# Side-chain substitutions in a nanobody directed at a Fido domain-containing protein

The starting design is a 116-residue nanobody (VHH) that sits against a largely helical surface of a Fido domain-containing protein from Coriobacteriia. Every structure and binding outcome described here comes from prediction, and none from measurement.

Target sequence: MMAATRQSARPFPPLMLDDASSLEAMAGAVMRLHNTLLTIGRCYTTDAAGDRAMLELGRIESVLAGAFCTIYGQSPAYRFTDIFDQVVYVAKHMVKDHIFEDGNKRTSLVFALSVLRFASTPVVLSDSPEPKDNQYYAWIQDLVARRRTLDDLANELRCHCIVSSDDASHV

Starting nanobody: QVQLVESGGGLVQPRGSLRLSCAASGFPLFFLDVSWYRQAPGKEREMVSTILWLDGSTNYSDSVKGRFTISRDNAKNTVYLHMNSLKPEDTAVYYCNARGLRTNPWGQGTQVTVSS

Modelled complex:
């Protein structure tokens, strides 16, 4: 329990979810999220769920394994400073791999934010109807266009987390 | 591998309360849509309540709305059904179901009996 871990725990540790069922659950969640965003965005796909859905799931599972599994004996705690670094990795690779025909940026962003909610470290950015004032839009655009470093993007998430690091060390 | 286990059923008096638990092993429920269903003897299984993974939004059947509350505890990997103001017509086996895996697993059920 996070409230009970005060000594050697870092404030916002990366997640480790390295079993097959956890990866399947997360990958399915990404697929369902993407389908939801396509429906809201009025996008239409005519492709059957068969072979393309399997390919998309495989690519999603590869990204998720890179983020949440032990790789060559190194857990996520060895590869990421904290969960914010970890979700930047997830968002970057989901966008970079062009998993879907459309909606990769929105799907990547929303899923990254959902991982933060799962870990009890929710982030709330300014959500303006004007794109120039919308921090979510800027965050994902800067990630894709490489206008900010990955550290800068992780720091923005840290600065807007509604759970302080002081609370994580308290008991 | 993937298991859902319901618990918390029992015999209760009318207007009483119970809390059912649906605990998962082998995967985090957070990323799945979870529903409670119930089946009374001689009747078809019916939806009671659902909690959606993405935003935590909830739905209830008309027969339980205002009396039952579904909730999720991520730390315990458990979904609850808080049942208040119980009536004899709530007597049934209650099942949880998780959607978003290939199998979409069900639990084995927990009996709720509301006696007169």
């Amino acid at each position: 329990m996070m409230a009970a871990t005060r000594q050697s725990a870092r404030p916002f540790p990366p997640l480790m979810l390295d079993d097959a069922s956890s990866l399947e659950a997360m990958a399915g969640a990404v697929m369902r999220l993407h389908n939801t965003l396509l429906t809201i965005g009025r996008c239409y796909t005519t492709d059957a769920a068969g072979d393309r859905a399997m390919l998309e799931l495989g690519r999603i599972e590869s990204v998720l394994a890179g983020a949440f599994c032990t790789i060559y004996g190194q857990s996520p705690a060895y590869r990421f400073t904290d969960i914010f670094d970890q979700v930047v990795y997830v968002a970057k690779h989901m966008v970079k791999d062009h998993i879907f025909e459309d909606g990769n940026k929105r799907t990547s962003l929303v899923f990254a934010l959902s991982v933060l909610r799962f870990a009890s470290t929710p982030v709330v950015l300014s959500d303006s109807p004007e794109p120039k004032d919308n921090q979510y839009y800027a965050w994902i655009q800067d990630l894709v266009a490489r206008r900010r470093t990955l550290d800068d993007l992780a720091n923005e998430l840290r600065c807007h987390c509604i759970v302080s690091s002081d609370d994580a060390s308290h008991v | 591998q993937v298991q859902l286990v319901e618990s918390g059923g029992g015999l209760v008096q009318p207007r009483g309360s119970l809390r059912l638990s649906c605990a998962a092993s082998g995967f985090p429920l957070f990323f799945l849509d979870v529903s409670w269903y119930r089946q009374a003897p001689g009747k078809e299984r019916e939806m009671v309540s659902t909690i959606l993974w993405l935003d935590g939004s909830t739905n209830y059947s008309d027969s339980v709305k205002g009396r039952f509350t579904i909730s999720r505890d991520n730390a315990k990997n458990t979904v609850y059904l808080h049942m208040n103001s119980l009536k004899p017509e709530d007597t049934a086996v209650y099942y949880c179901n998780a959607r978003g895996l290939r199998t979409n697993p069900w639990g084995q059920g927990t009996q709720v009996t509301v006696s007169s």

Residues are numbered sequentially along each chain, not by an antibody scheme. The nanobody's CDR1 lays Phe27, Pro28, Phe30, Phe31 and Leu32 across two helical stretches of the target, Ser21 to Ala29 and Phe111 to Phe118. In CDR2, Trp53 and Leu54 meet target Leu33, while CDR3 runs past target Glu24, Ala25 and Arg32.

## 1. Phe27Asn/Trp53Gln

Judged against the starting design, the Phe27Asn/Trp53Gln mutant's predicted hold on the target is far looser. Phe27 rests against target Ser21, and Trp53 covers target Ala29, Leu33 and Ser114. With small polar amides replacing both rings, no reliable complex emerges, plausibly because too much nonpolar surface is lost.

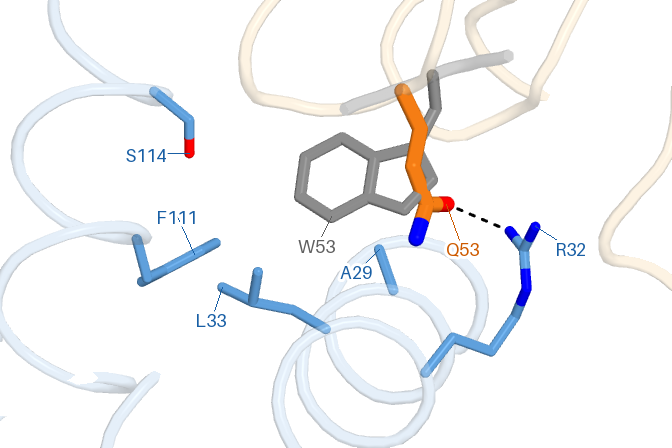
Trp53Gln near target Ala29, Leu33 and Ser114, with the old side chain gray, the new one orange and target residues blue. Only one of the repeated predictions is pictured each time, with dashes for its possible hydrogen bonds; the text follows the consensus of the predictions, so the two can differ.

## 2. Asp33Gly/Gly100Pro

Once Asp33Gly/Gly100Pro is introduced, the modelled interaction weakens sharply. Both positions face target Arg32: Asp33 in CDR1 grazes it, and the Gly100 backbone in CDR3 hydrogen-bonds to it. The mutant finds no dependable placement. Removing a negative charge beside the arginine, or stiffening the loop with proline, could each be responsible.

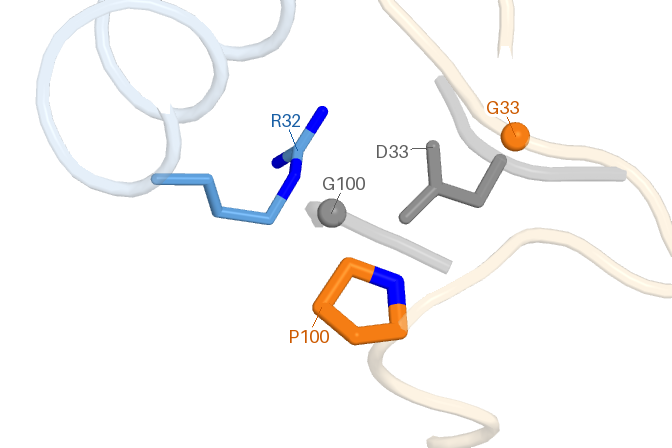
Gly100Pro and Asp33Gly beside target Arg32, with the mutant laid onto the earlier design's pose.

## 3. Phe30Ile/Leu101Ile

If Phe30Ile/Leu101Ile is introduced, binding is expected to weaken greatly. Phe30 lies against target Ser114, Arg117 and Phe118, and Leu101 against target Glu24 and Ala25. The mutant's position is too uncertain to assign contacts. Leu101Ile only moves a branch point, so losing the broad ring at 30 seems the likelier cause.

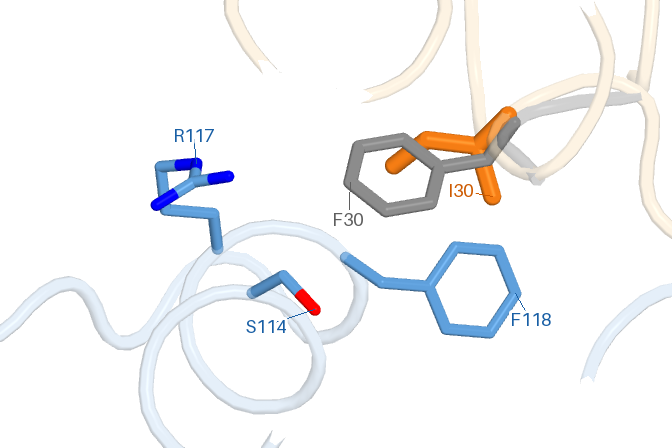
Phe30Ile near target Ser114, Arg117 and Phe118, superposed on the earlier design's pose.

## 4. Phe31Met/Leu101Arg

The predicted grip of Phe31Met/Leu101Arg is much looser than that of the starting design. Phe31 nestles among target Ala25, Met26, Ala29, Phe111 and Phe118, and a flexible methionine may fill this hydrophobic site poorly. Arg101 also brings charge to a position beside target Ala25. No convincing complex remains to separate these effects.

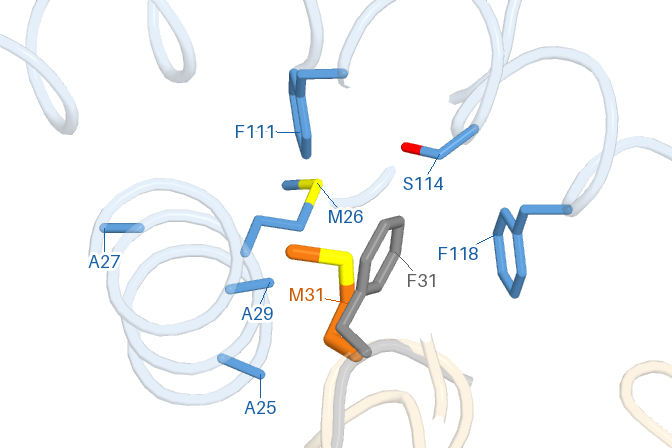
Phe31Met among target Ala25, Met26, Ala29, Phe111 and Phe118, overlaid on the earlier design's pose.

## 5. Phe30Val/Leu101Arg

With Phe30Val/Leu101Arg in place, the computed interaction falls away steeply, and no arrangement is trustworthy. Valine is probably too short to span target Ser114, Arg117 and Phe118 as the ring does. Arginine might in principle pair with target Glu24, but neither mutant carrying it shows a benefit.

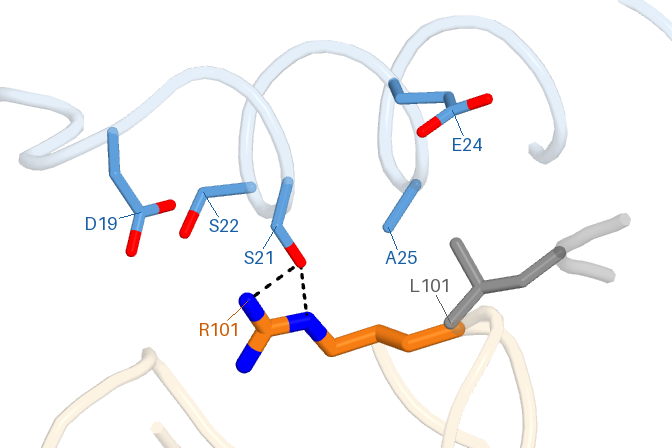
Leu101Arg near target Ser21, Glu24 and Ala25.

## 6. Trp53Phe/Leu101Ile

If Trp53Phe/Leu101Ile is introduced, binding is predicted to improve. Phe53 keeps target Leu33 and Ser114 but gives up Ala29, and Ile101 keeps target Ala25 but leaves Glu24. CDR1 readjusts: Phe27 reaches target Met26, while Phe31 gains target Met2 and loses both Ala29 and its backbone hydrogen bond to Arg32. The binder's Gln1 also forms a backbone hydrogen bond with target Ser21.

These exchanges do not clearly explain the gain. Ile101 is evidently tolerable here, however, which strengthens the suspicion against Ile30 in mutant 3. Both substitutions are carried forward in the best design so far.

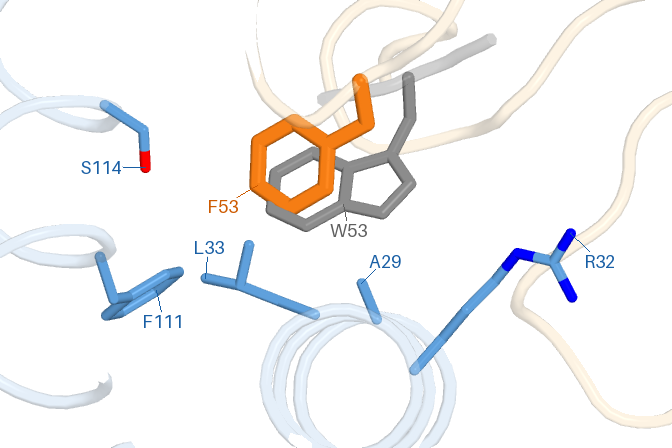
Trp53Phe near target Ala29, Leu33 and Ser114.

## 7. Phe30Val/Arg99Asp

Against the best design so far, Phe30Val/Arg99Asp has a far looser predicted hold. Arg99 in CDR3 lies against the like-charged target Arg32, so an aspartate might seem helpful, yet the mutant settles nowhere with certainty. Any electrostatic benefit may be outweighed by losing Arg99's packing or Phe30's contact with target Ser114, Arg117 and Phe118.

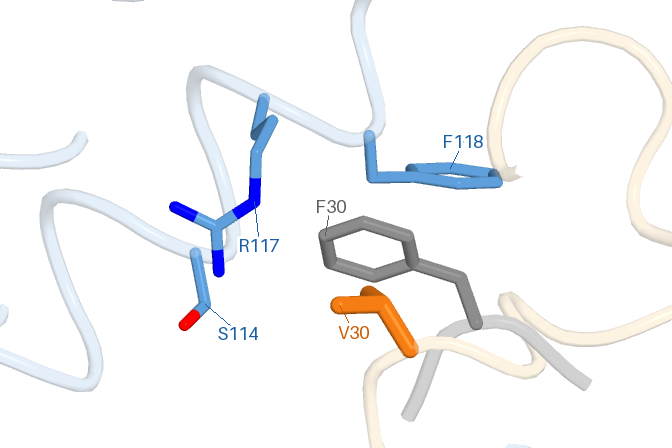
Phe30Val beside target Ser114, Arg117 and Phe118.

## 8. Phe27Leu/Arg102Glu

Once Phe27Leu/Arg102Glu is introduced, the modelled interaction weakens markedly. The binder shifts, and residue 27 moves from target Ala25 and Met26 to Ser21. Arg102 in CDR3 only brushes target Met54 and Leu57, whereas Glu102 makes a backbone hydrogen bond with target Glu24 and brings a negative charge close to it. Repulsion between the carboxylates is a plausible cause.

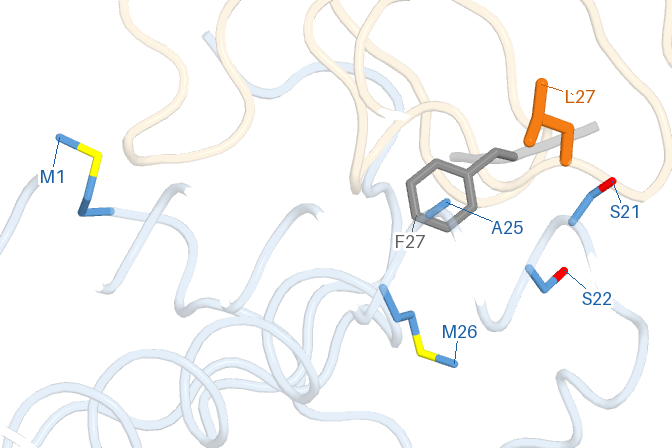
Phe27Leu near target Ser21, Ala25 and Met26.

## 9. Phe53Val/Arg99Lys

If Phe53Val/Arg99Lys is introduced, binding is expected to be much weaker. No credible complex forms. Valine probably cannot bridge target Leu33 and Ser114 as Phe53 does, and lysine keeps the positive charge beside target Arg32 while giving up arginine's flat guanidinium group.

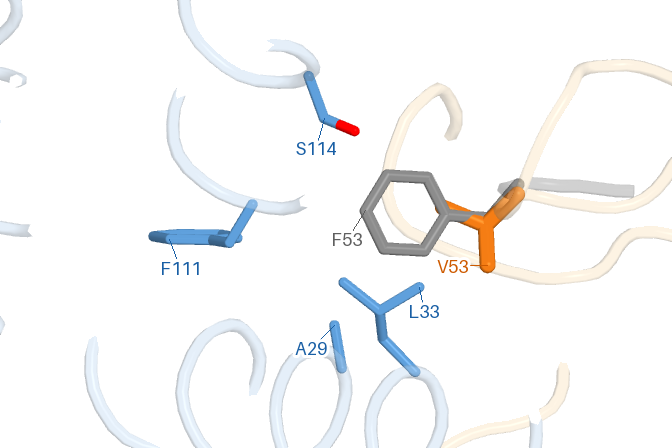
Phe53Val near target Ala29, Leu33 and Ser114.

## 10. Gly26Phe/Phe27Val/Phe30Ile

Relative to the best design so far, Gly26Phe/Phe27Val/Phe30Ile is predicted to hold the target far more loosely. Gly26 has a backbone hydrogen bond with target Ser22, Phe27 covers target Ala25 and Met26, and Phe30 adjoins target Phe118. Altering all three leaves the binder without a well-defined position. The effects cannot be separated, but every mutant lacking Phe30 has fared this way.

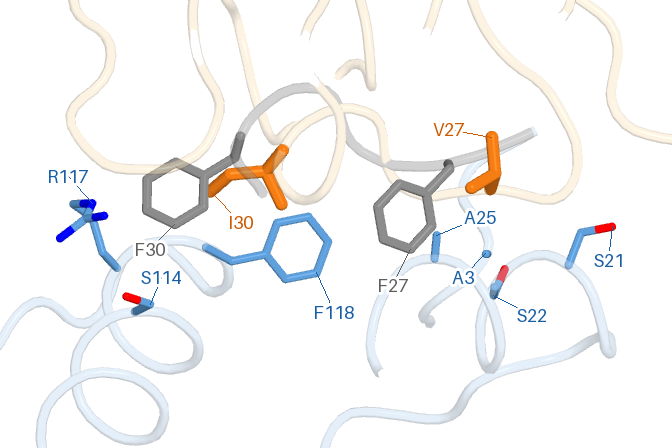
Phe27Val and Phe30Ile near target Ser21, Ala25, Ser114, Arg117 and Phe118.

## 11. Pro28Leu/Leu54Ile

Once Pro28Leu/Leu54Ile is introduced, the computed interaction persists at about the same strength. Leu28 keeps target Phe118, exchanges Met2 for Leu17 and adds a backbone hydrogen bond with Ser22. Ile54 retains target Leu33 and the backbone hydrogen bond to Arg117, trading Leu37 for Thr36. As the binder shifts, Phe31 gains target Ala25 and Ala29, while Phe27 leaves Ala25 and Met26 for Ser21. Gains and losses appear to balance, and the pair is not retained.

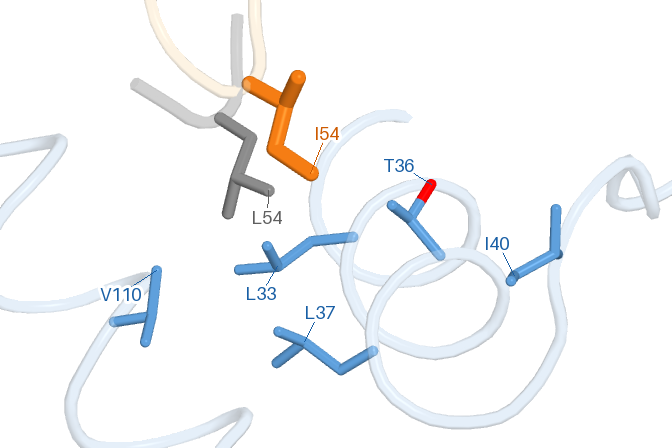
Leu54Ile near target Leu33, Thr36 and Leu37.

## 12. Phe53Leu/Leu54Ala/Ile101Phe

If Phe53Leu/Leu54Ala/Ile101Phe is introduced, binding is predicted to weaken. Leu53 makes a backbone hydrogen bond with target Arg117 but loses the ring's contact with Leu33 and Ser114, and Ala54 only skims target Leu33 and Leu37. Phe101 leaves target Ala25 for Gly28, Met31 and Leu57. Those new contacts apparently fail to offset the thinner CDR2 surface.

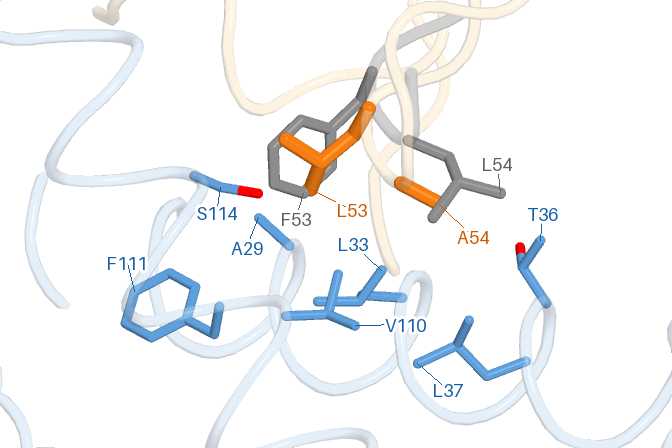
Leu54Ala and Phe53Leu near target Leu33, Leu37 and Ser114.

## 13. Pro28Thr/Ile101Leu/Thr103Gly

Compared with the best design so far, Pro28Thr/Ile101Leu/Thr103Gly has a looser modelled hold. Thr28 keeps target Phe118, loses Met2 and hydrogen-bonds to Ser22. Leu101 regains target Glu24, and position 103 has no persistent contact before or after. The binder shifts much as in mutant 11. The contacts do not explain the decline, although glycine may make CDR3 more flexible.

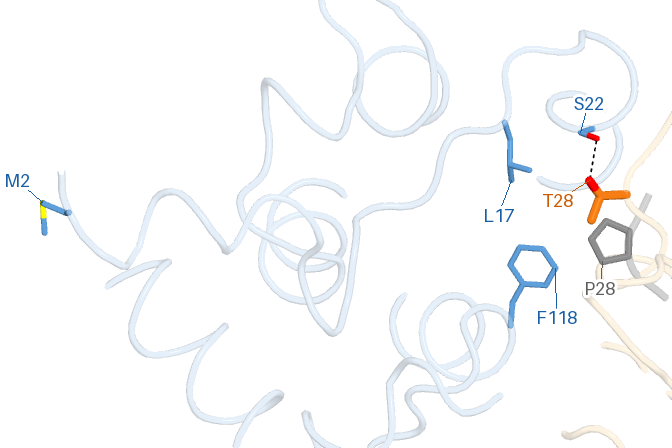
Pro28Thr near target Met2, Ser22 and Phe118.

## 14. Phe27Leu/Asp55Asn

Once Phe27Leu/Asp55Asn is introduced, the predicted interaction strengthens. Leu27 moves from target Ala25 and Met26 to Ser21, and in the shifted complex Pro28 meets target Ser22 while Phe31 gains Ala25 and Ala29. Phe53 loses target Leu33. Position 55 in CDR2 has no lasting target contact in either form.

Nearly the same rearrangement occurs in mutant 8, which points to Glu102 as the liability there, though removing the Asp55 charge may also help here. Both substitutions are carried forward.

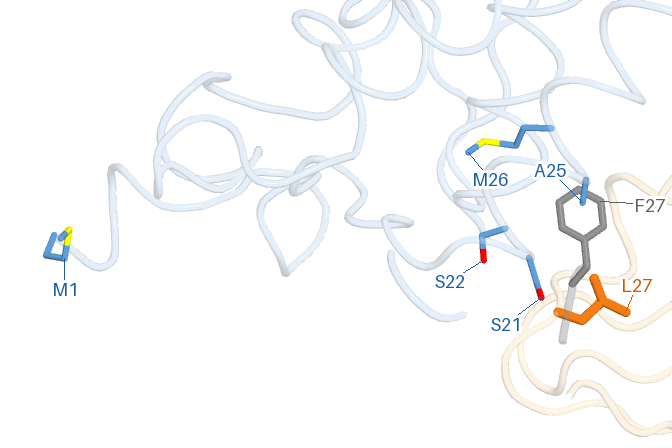
Phe27Leu beside target Ser21, Ser22, Ala25 and Met26.

## 15. Phe31Glu/Asp33Tyr

If Phe31Glu/Asp33Tyr is introduced, binding is expected to deteriorate severely, and the complex cannot be placed reliably. Glutamate would put a charge into the hydrophobic site between target Met26, Phe111 and Phe118. Tyrosine removes the salt bridge that Asp33 now forms with target Arg32. Either could account for the loss.

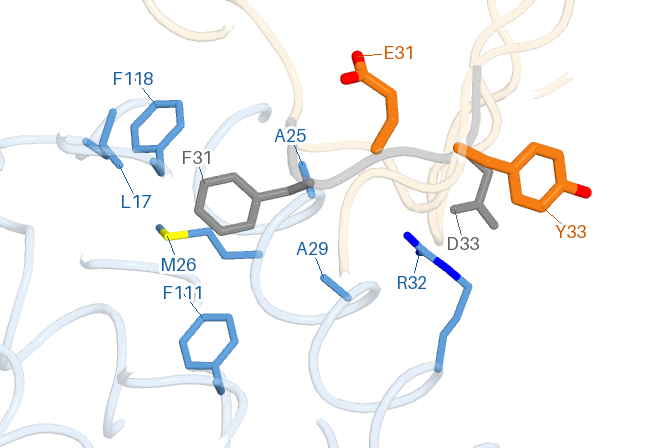
Phe31Glu and Asp33Tyr near target Met26, Arg32, Phe111 and Phe118, laid onto the earlier design's pose.

## 16. Gly26Glu/Pro28Leu/Phe53Tyr

Judged against the best design so far, Gly26Glu/Pro28Leu/Phe53Tyr has a firmer predicted hold. Glu26 lies against target Asp19, which glycine only grazes, although their charges are alike. Leu28 keeps target Ser22 and Phe118 and adds a backbone hydrogen bond with Ser22. Tyr53 keeps target Ala29 and Ser114 and gains a hydrogen bond to Ser114, while framework Asn74 reaches target Phe118. The added hydrogen bonds may contribute, but no substitution can be credited alone. All three are kept.

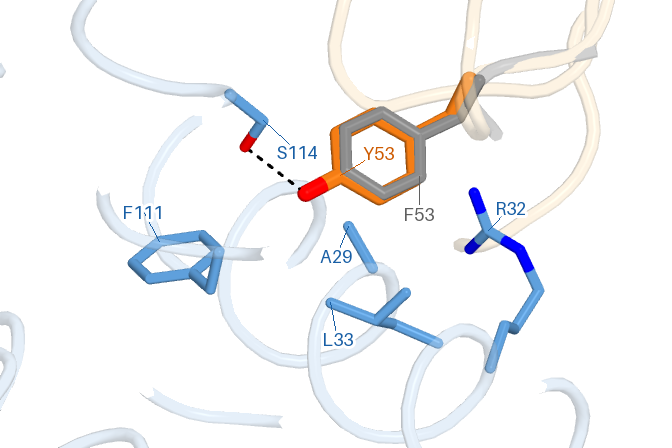
Phe53Tyr near target Ala29, Phe111 and Ser114.

## The final design and what the target favors

Mutant 16 is the best design overall, with a confidently modelled interface and predicted binding far better than the start. It carries Gly26Glu/Phe27Leu/Pro28Leu/Trp53Tyr/Asp55Asn/Leu101Ile.

Final nanobody: QVQLVESGGGLVQPRGSLRLSCAASELLLFFLDVSWYRQAPGKEREMVSTILYLNGSTNYSDSVKGRFTISRDNAKNTVYLHMNSLKPEDTAVYYCNARGIRTNPWGQGTQVTVSS

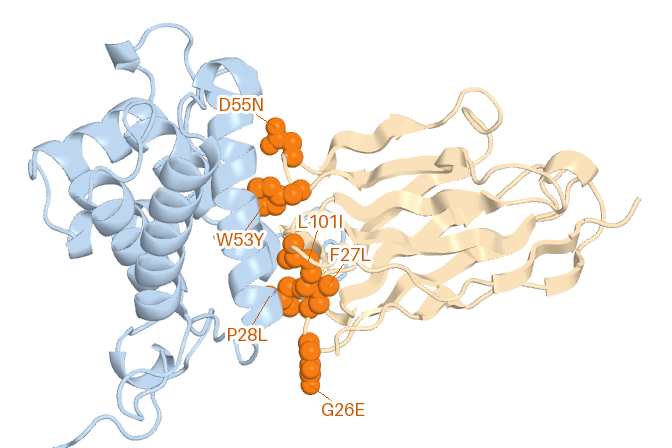
The final complex, with the target pale blue, the binder pale orange and side chains differing from the start as orange spheres.

Because substitutions always come in groups, these preferences are inferences. The predictions favor an aromatic core: Phe31 between the target's helices, Phe30 against target Ser114 and Phe118, and a ring at 53, where the best design has tyrosine hydrogen-bonded to target Ser114. Around it, they favor medium-sized hydrophobic side chains at binder positions 27, 28, 54 and 101, with Asp33 paired to target Arg32.

The predictions disfavor replacing the core rings with aliphatic or nonaromatic polar side chains, and placing an acid at 102 beside target Glu24. Mutants that alter Asp33, Arg99 or Gly100 around target Arg32, or put arginine at 101, also fare poorly, so those changes are best avoided.